Side-chain requirements of a helical minibinder against a Geothrix hemerythrin domain

A binding site that mixes nonpolar and charged groups poses a problem of balance: covering hydrocarbon is favorable, but stripping water from a charge is costly unless a partner compensates. The hemerythrin domain-containing protein from Geothrix presents such a mixture across its helices and C-terminal loop. All structures and changes in binding described here are computational predictions, unconfirmed by experiment.

Target sequence: MTPPPQIPSADAPNSRTLNARLTADHGEIEGLFRDARMALERDLQAEAHTVVDRIWMRLAVHIRAEHKVVFPALVEVRPDLQSVLQALHEDHDYFMSALAGAVKAMKGPSPDVALIRAALEAVGLRLDSHNAIEEETIYPAADELPREQRLQVLEDVSRELAFLPIRHGR

Starting binder: MSMKEKVKELKKQLKKGEVSLDVLFDAYEELQRKYENGEAGLSDEEVEELFDELKELMGKAWKRER

This is the structural model for those sequences.
Amino acid sequence: MTPPPQIPSADAPNSRTLNARLTADHGEIEGLFRDARMALERDLQAEAHTVVDRIWMRLAVHIRAEHKVVFPALVEVRPDLQSVLQALHEDHDYFMSALAGAVKAMKGPSPDVALIRAALEAVGLRLDSHNAIEEETIYPAADELPREQRLQVLEDVSRELAFLPIRHGR
Amino acid sequence: MSMKEKVKELKKQLKKGEVSLDVLFDAYEELQRKYENGEAGLSDEEVEELFDELKELMGKAWKRER
């Protein structure tokens, strides 16, 4: 008897908590930032493009799960967090815009590597502070939702995060 | 409708505020599925350009998020 096929992203530290699941996804994204920086330092432009494109898509999926599922559920029971969530939304807008600009700058025959490196550094720095707020305040608060609501949110988040970006670079 | 035609239509609709971020994610997933299955009918360079266009549209739609 062979074991059933394994769903790749479902094997991440998919615990019973929103904090564990979403923090693990933060860790994967942070790893991609390291990969992108290394590729740029080694002048591997095709690899760097592939990695930055993956960062954009992974972050977009993560943020959509938060905007669509987590933040609405949380603000319903914790309206006192509304201003923090608004600041996090503004961070999300910045990340997506800056990374889209970086991806666009990597296209063509003469990419501006200095500009791309600067954009990744700026996003990474702000993302570190942003993720700390989510991991220390927002995700624990979401894990305190009433049990039935929390379980539904976790199921919906897991579904959203199962969307996998393709590998470019052929 | 081809993926080239779909992306062109989505771009037009986005300028009018008539497309959501969810619709753009669905289009991205459709292109990804077709490409992986050999059903896109496009060169690798054309598919890459369509993915790039969809990401740009998603970025614009993101700023208009409801």

The 66-residue binder meets the target through its second and third helices. Each round is compared with the reference, the best design up to that point, and mutations always denote binder positions.

Round 1. F25D/Q32I alters two residues of helix 2. Phe25 rests against target Met57, Ala60 and Arg64, while Gln32 touches target Ile166 and hydrogen-bonds to the backbone of target Leu164. The variant scores below the starting design and is discarded. No reliable binding pose emerges, perhaps because a carboxylate suits a largely nonpolar patch poorly, or because isoleucine cannot keep the hydrogen bond.

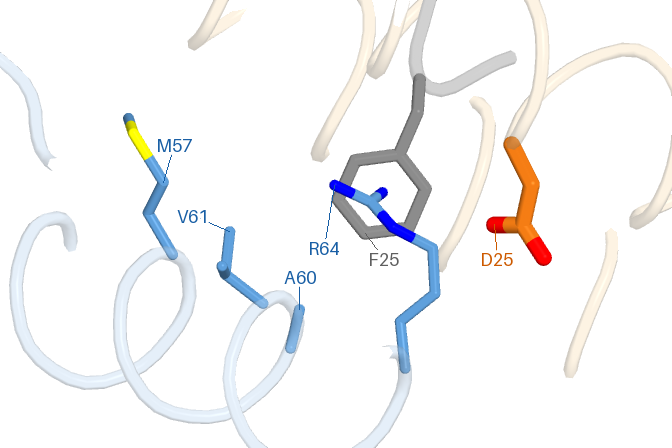
F25D beside target Met57, Ala60, Val61 and Arg64, with the old side chain gray, the new one orange and target residues blue. Here and below, any dashes link polar atoms that lie close in one sampled model; the discussion ignores those that don't recur across predictions.

Round 2. In Y28F/E48M, the outgoing Tyr28 lies on target Met57 and Phe163, and Glu48 only grazes target His49. This pair scores below the reference. Its placement is uncertain, so the loss of the hydroxyl cannot be separated from the loss of the charge.

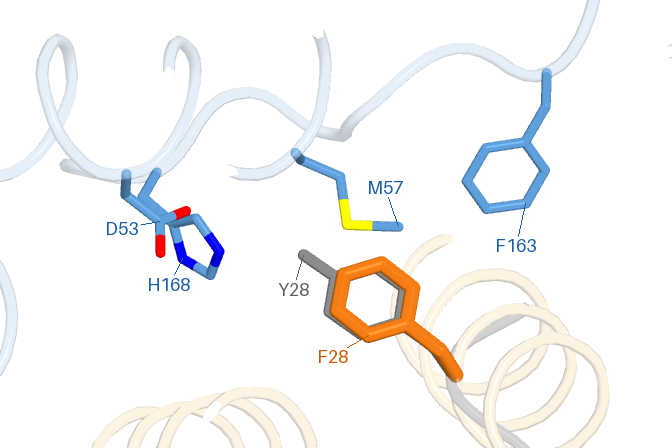
Y28F overlaid on the earlier pose, with target Asp53, Met57, Phe163 and His168.

Round 3. F25Y/E56F adds a hydroxyl to the ring facing target Met57, Ala60 and Arg64, and replaces a glutamate that scarcely reaches target Lys104. The result falls below the reference, without a dependable pose. Burial of the hydroxyl is one possible cause, the new ring at 56 another.

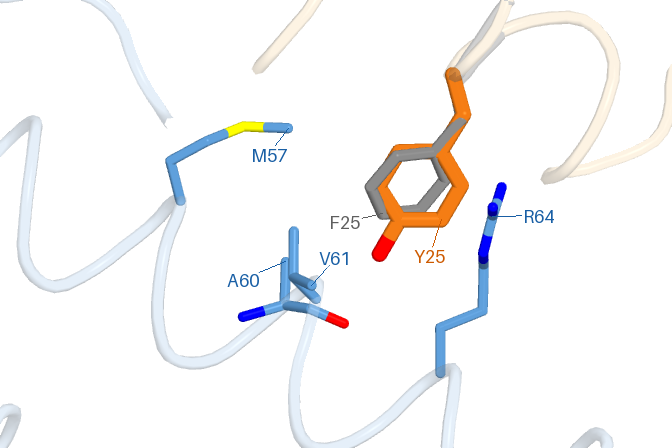
F25Y overlaid on the earlier pose, with target Met57, Ala60, Val61 and Arg64.

Round 4. E29K/F51Y changes Glu29, which lies against target Phe163, and Phe51, which brushes target Ile166. The design scores above the reference and replaces it. Lys29 keeps the Phe163 contact and Tyr51 settles against target His168, although binder Phe25 leaves target Met57. Better engagement of the loop may explain the gain, but neither mutation is isolated.

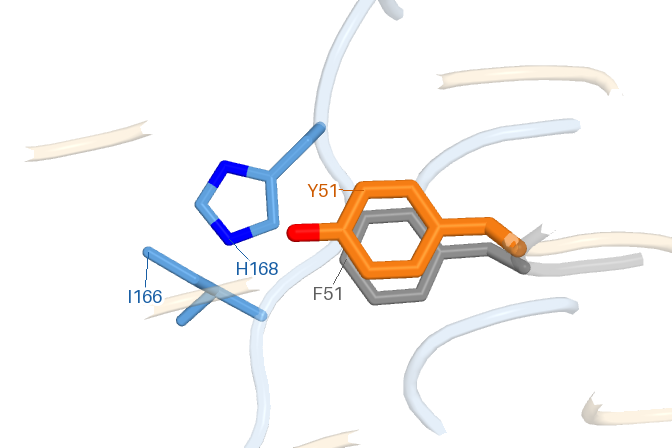
F51Y with target Ile166 and His168.

Round 5. F25W/Y51N enlarges the ring on target Ala60 and Arg64 and removes the one on target His168. It scores below the new reference and yields no trustworthy complex. Tryptophan may be too bulky for its site, and asparagine may cover too little of the loop.

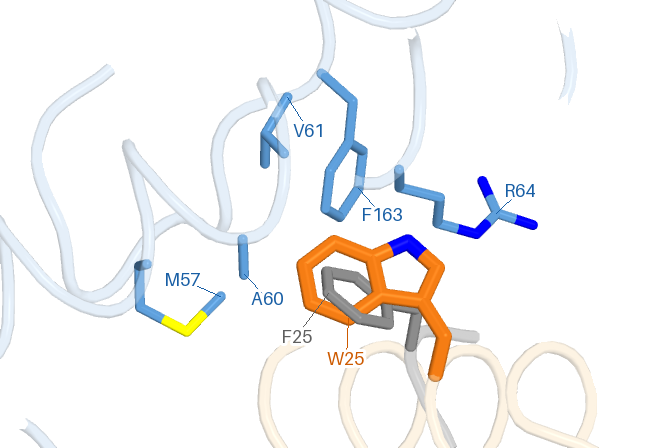
F25W with target Met57, Ala60, Val61, Arg64 and Phe163.

Round 6. F25Y/Y51F moves a hydroxyl between the same two rings, from the one contacting target His168 to the one contacting target Ala60 and Arg64. The score is below the reference, and the pose is unresolved. Since the starting design docks with Phe51, suspicion falls mainly on Tyr25.

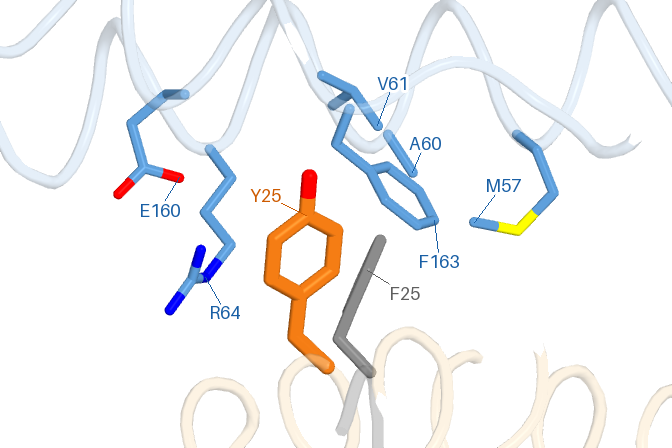
F25Y with target Met57, Ala60, Val61, Arg64, Glu160 and Phe163.

Round 7. M58I/W62I concerns helix 3. Met58 touches target Trp56 and Met57; Trp62 covers target Ala60, Ile63 and Met96 and hydrogen-bonds to target Asp93. The variant scores about level with the reference, which is retained. Ile58 keeps Trp56, and Ile62 keeps Ala60 and Met96, suggesting that the indole and its hydrogen bond are dispensable if some nonpolar cover remains.

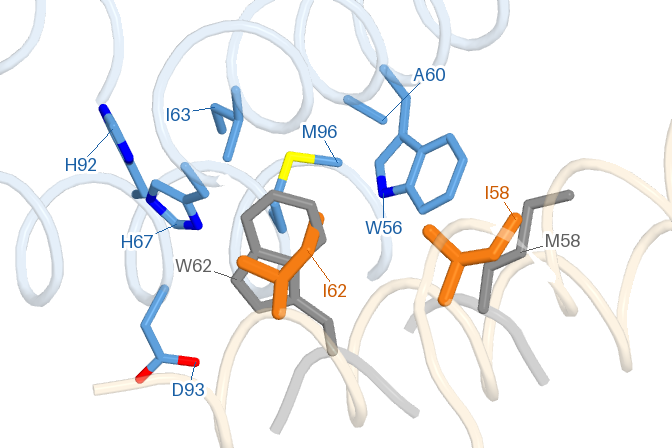
W62I and M58I with target Trp56, Ala60, Ile63, Asp93 and Met96.

Round 8. K29F/R66Y replaces the lysine on target Phe163 and the terminal arginine, which forms a salt bridge with target Asp93. This design scores below the reference and cannot be docked with confidence. Tyrosine cannot form the ion pair, which may matter, though the ring at 29 could equally be responsible.

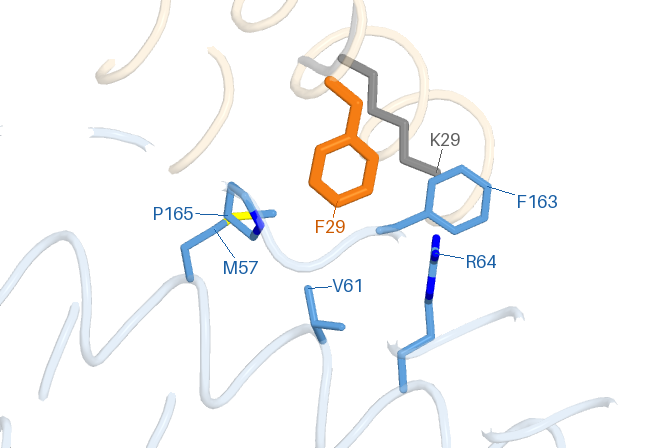
K29F with target Met57, Val61, Arg64, Phe163 and Pro165.

Round 9. Q32S/K55M changes Gln32, now hydrogen-bonded to the backbone of target Ile166, and Lys55, which touches target Met57 and pairs with target Asp53 but lies near the positive target Arg167. The variant scores far above the reference and is carried forward. Ser32 makes only a glancing contact with Arg167, whereas Met55 nestles among target Asp53, Trp56, Met57 and Val103. Binder Tyr28 also gains Arg167. Added nonpolar packing and relief of charge repulsion plausibly outweigh the lost salt bridge, although the smaller serine may contribute.

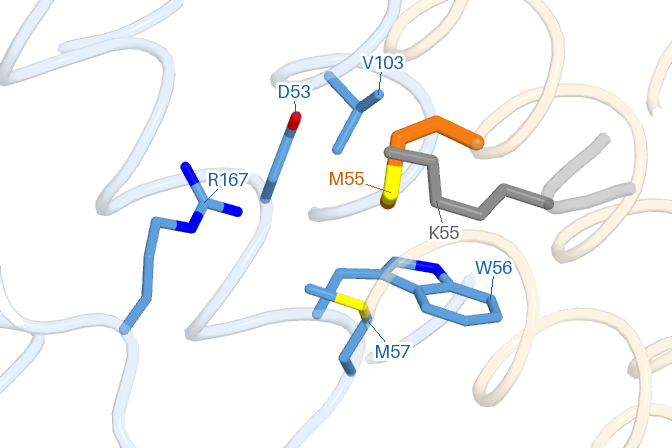
K55M with target Asp53, Trp56, Met57, Val103 and Arg167.

Round 10. Y51E/E65P exchanges Tyr51, now lying on target Arg167, and Glu65, a loop residue in marginal contact with target Arg64. The design scores far below the reference. Glu51 forms a salt bridge with Arg167, but Pro65 makes no lasting contact, the pose shifts, and binder Arg66 loses its bridge to target Asp93. The new ion pair apparently cannot offset the missing ring, the backbone constraint of proline, or both.

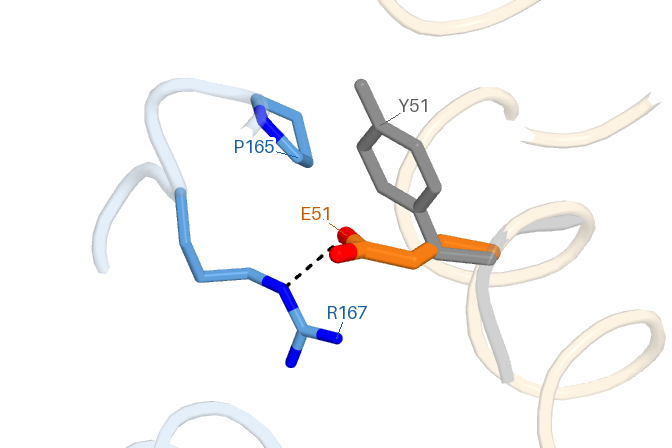
Y51E with target Pro165 and Arg167, the old binder overlaid on the new pose.

Round 11. E56M/G59K replaces Glu56, salt-bridged to target Lys107, and Gly59, which hardly touches target Trp56. The pair scores below the reference. Lys59 reaches target Trp56 and Ala100 and pairs with target Asp53, but binder Met56 finds no steady partner and binder Met55 loses target Val103. The cost may lie in the broken salt bridge or in placing a charge beside nonpolar residues.

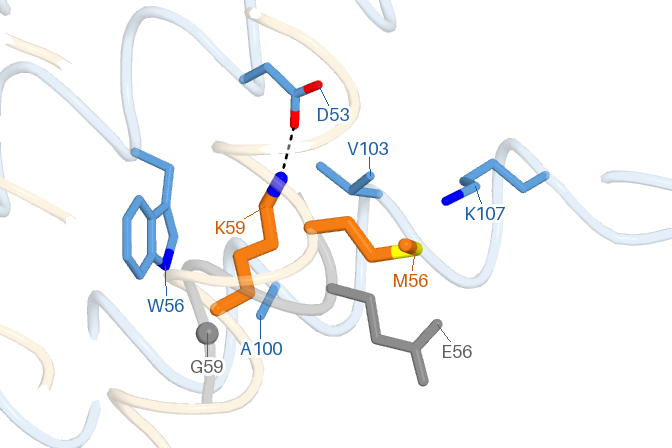
G59K and E56M with target Asp53, Trp56, Ala100, Val103 and Lys107.

Round 12. E56D/M58I shortens the acid paired with target Lys107 and substitutes the methionine on target Trp56 and Met57. Its score is below the reference. Ile58 preserves both contacts, while Asp56 has no stable partner. Aspartate is probably too short here, particularly as M58I was part of a neutral pair in round 7.

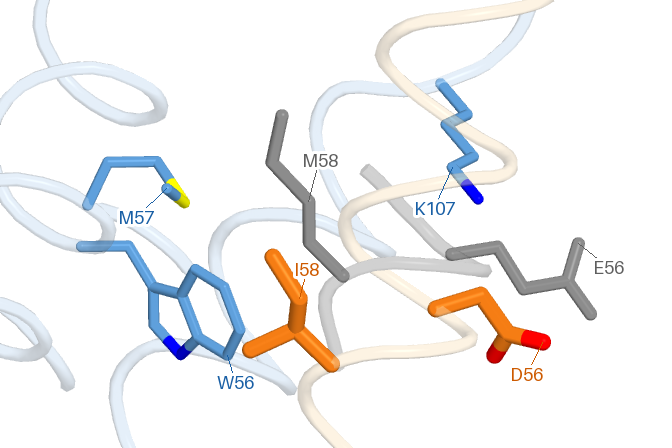
M58I and E56D with target Trp56, Met57 and Lys107.

Round 13. G59I alone adds a branched side chain where glycine barely meets target Trp56. It scores above the reference and is adopted. Ile59 contacts target Trp56, Ala100 and Val103. The gain belongs to this mutation, and probably comes from filling a nonpolar gap without the charge that lysine brought; isoleucine also favors a helix more than glycine does.

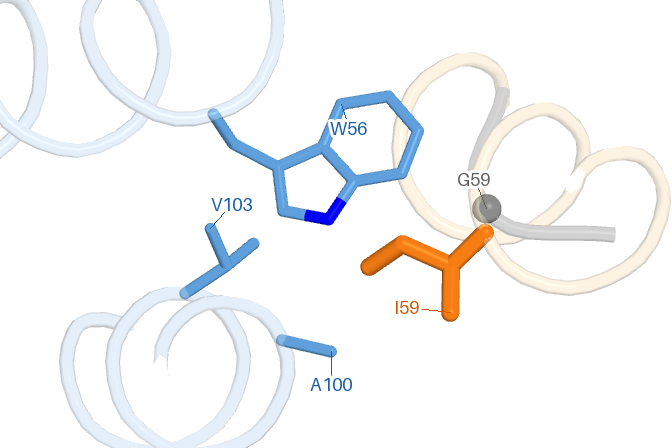
G59I with target Trp56, Ala100 and Val103.

Round 14. E48D/W62M trims Glu48, now bridging target Arg167 and Arg170, and Trp62, which spans target Trp56, Ala60, Ile63 and Met96. The combination scores above the reference and succeeds it. Asp48 pairs with target Lys107 and Arg167 and forms a backbone hydrogen bond with the latter, while Met62 retains Ala60 and Met96. On helix 2, binder Leu21, Asp22 and Phe25 gain target Arg64, Lys68 and Ala60, respectively. The smaller side chains may let both helices seat better, but their shares are unknown.

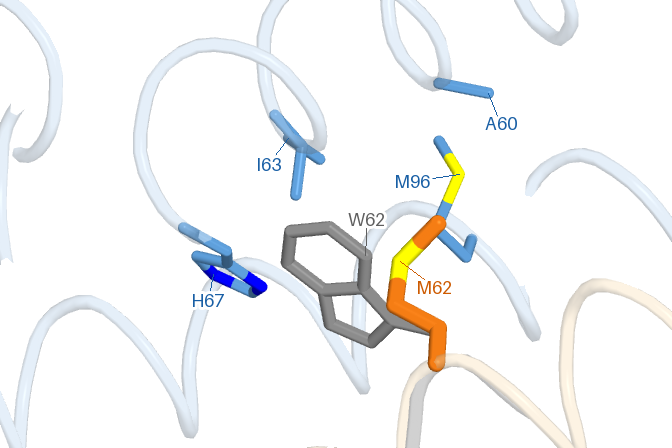
W62M with target Ala60, Ile63, His67 and Met96, the old binder overlaid on the new pose.

Round 15. Y51Q replaces a tyrosine that rests on target Arg167 and hydrogen-bonds to the backbone of target His168. This single mutation scores far below the reference. Gln51 hydrogen-bonds to the backbone at target Ile166 and His168, yet the packing on Arg167 disappears, as does the backbone bond of binder Asp48. In line with the asparagine and glutamate variants, polar contacts seem a poor substitute for a ring.

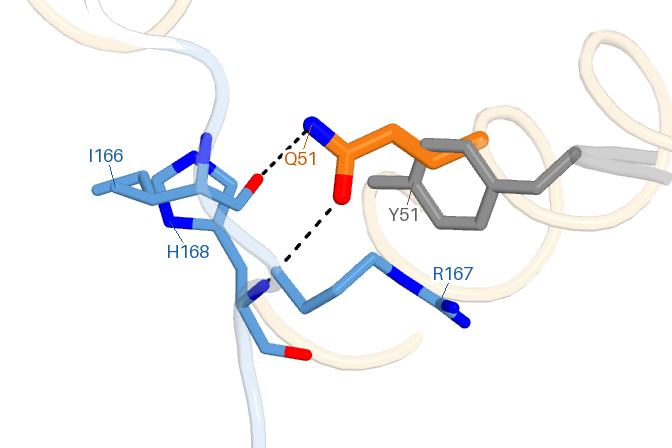
Y51Q with target Ile166, Arg167 and His168.

Round 16. K29D/Y51F reverses the charge beside target Phe163 and removes the tyrosine hydroxyl from the ring contacting target Arg167 and His168. The design scores above the reference and takes its place. Asp29 touches target Phe163 and Pro165, Phe51 lies against Arg167 and His168, and binder Ser32 gains a hydrogen bond to His168. The hydroxyl thus appears unnecessary. Contacts do not explain a charge preference at 29, since the opposite reversal accompanied the gain in round 4.

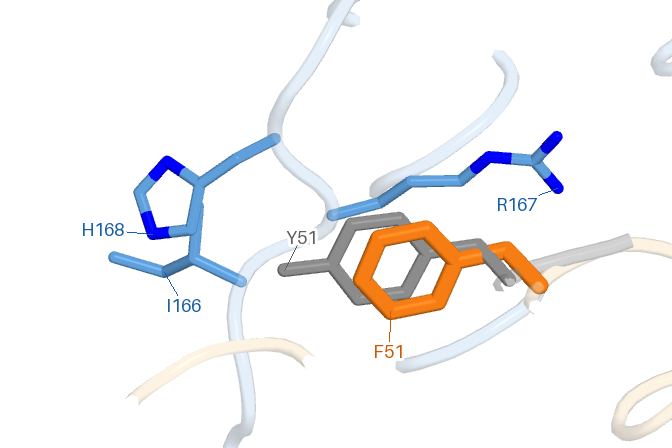
Y51F with target Ile166, Arg167 and His168.

The round 16 design is the best overall. It scores far above the start, has a confidently predicted interface, and carries E29D/Q32S/E48D/K55M/G59I/W62M.

Final binder: MSMKEKVKELKKQLKKGEVSLDVLFDAYDELSRKYENGEAGLSDEEVDELFDELMELMIKAMKRER

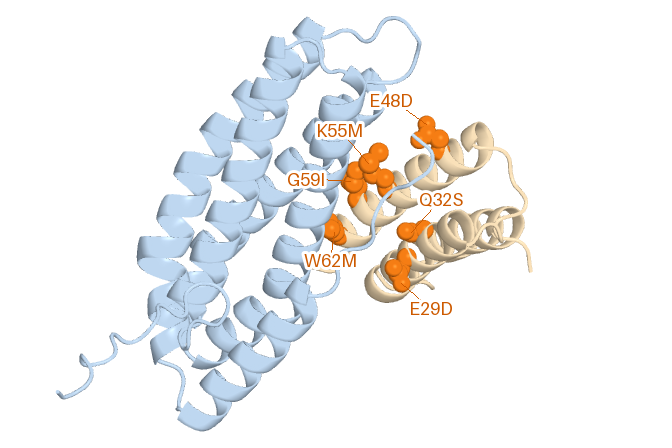
The final complex, with the target pale blue, the binder pale orange and side chains that differ from the start as orange spheres.

For this target, the predictions favor a nonpolar center flanked by complementary charges. Binder Met55, Met58, Ile59 and Met62 cover target Trp56, Ala60, Met96, Ala100 and Val103, where aliphatic side chains serve well. Binder Phe25 sits among target Met57, Ala60, Val61, Arg64 and Phe163, with Tyr28 alongside. The target's loop prefers an aromatic ring at binder position 51, against Arg167 and His168, and accommodates a small polar residue at 32. Around this center, binder acids at 22, 48, 49, 52 and 56 meet the target's lysines and arginines, and binder Arg66 pairs with target Asp93.

The clearest change to avoid is a nonaromatic polar residue at binder position 51. On the weaker evidence of paired mutations, the predictions also disfavor replacing Phe25 or Glu56, placing lysine at 55 or 59, and introducing proline at 65.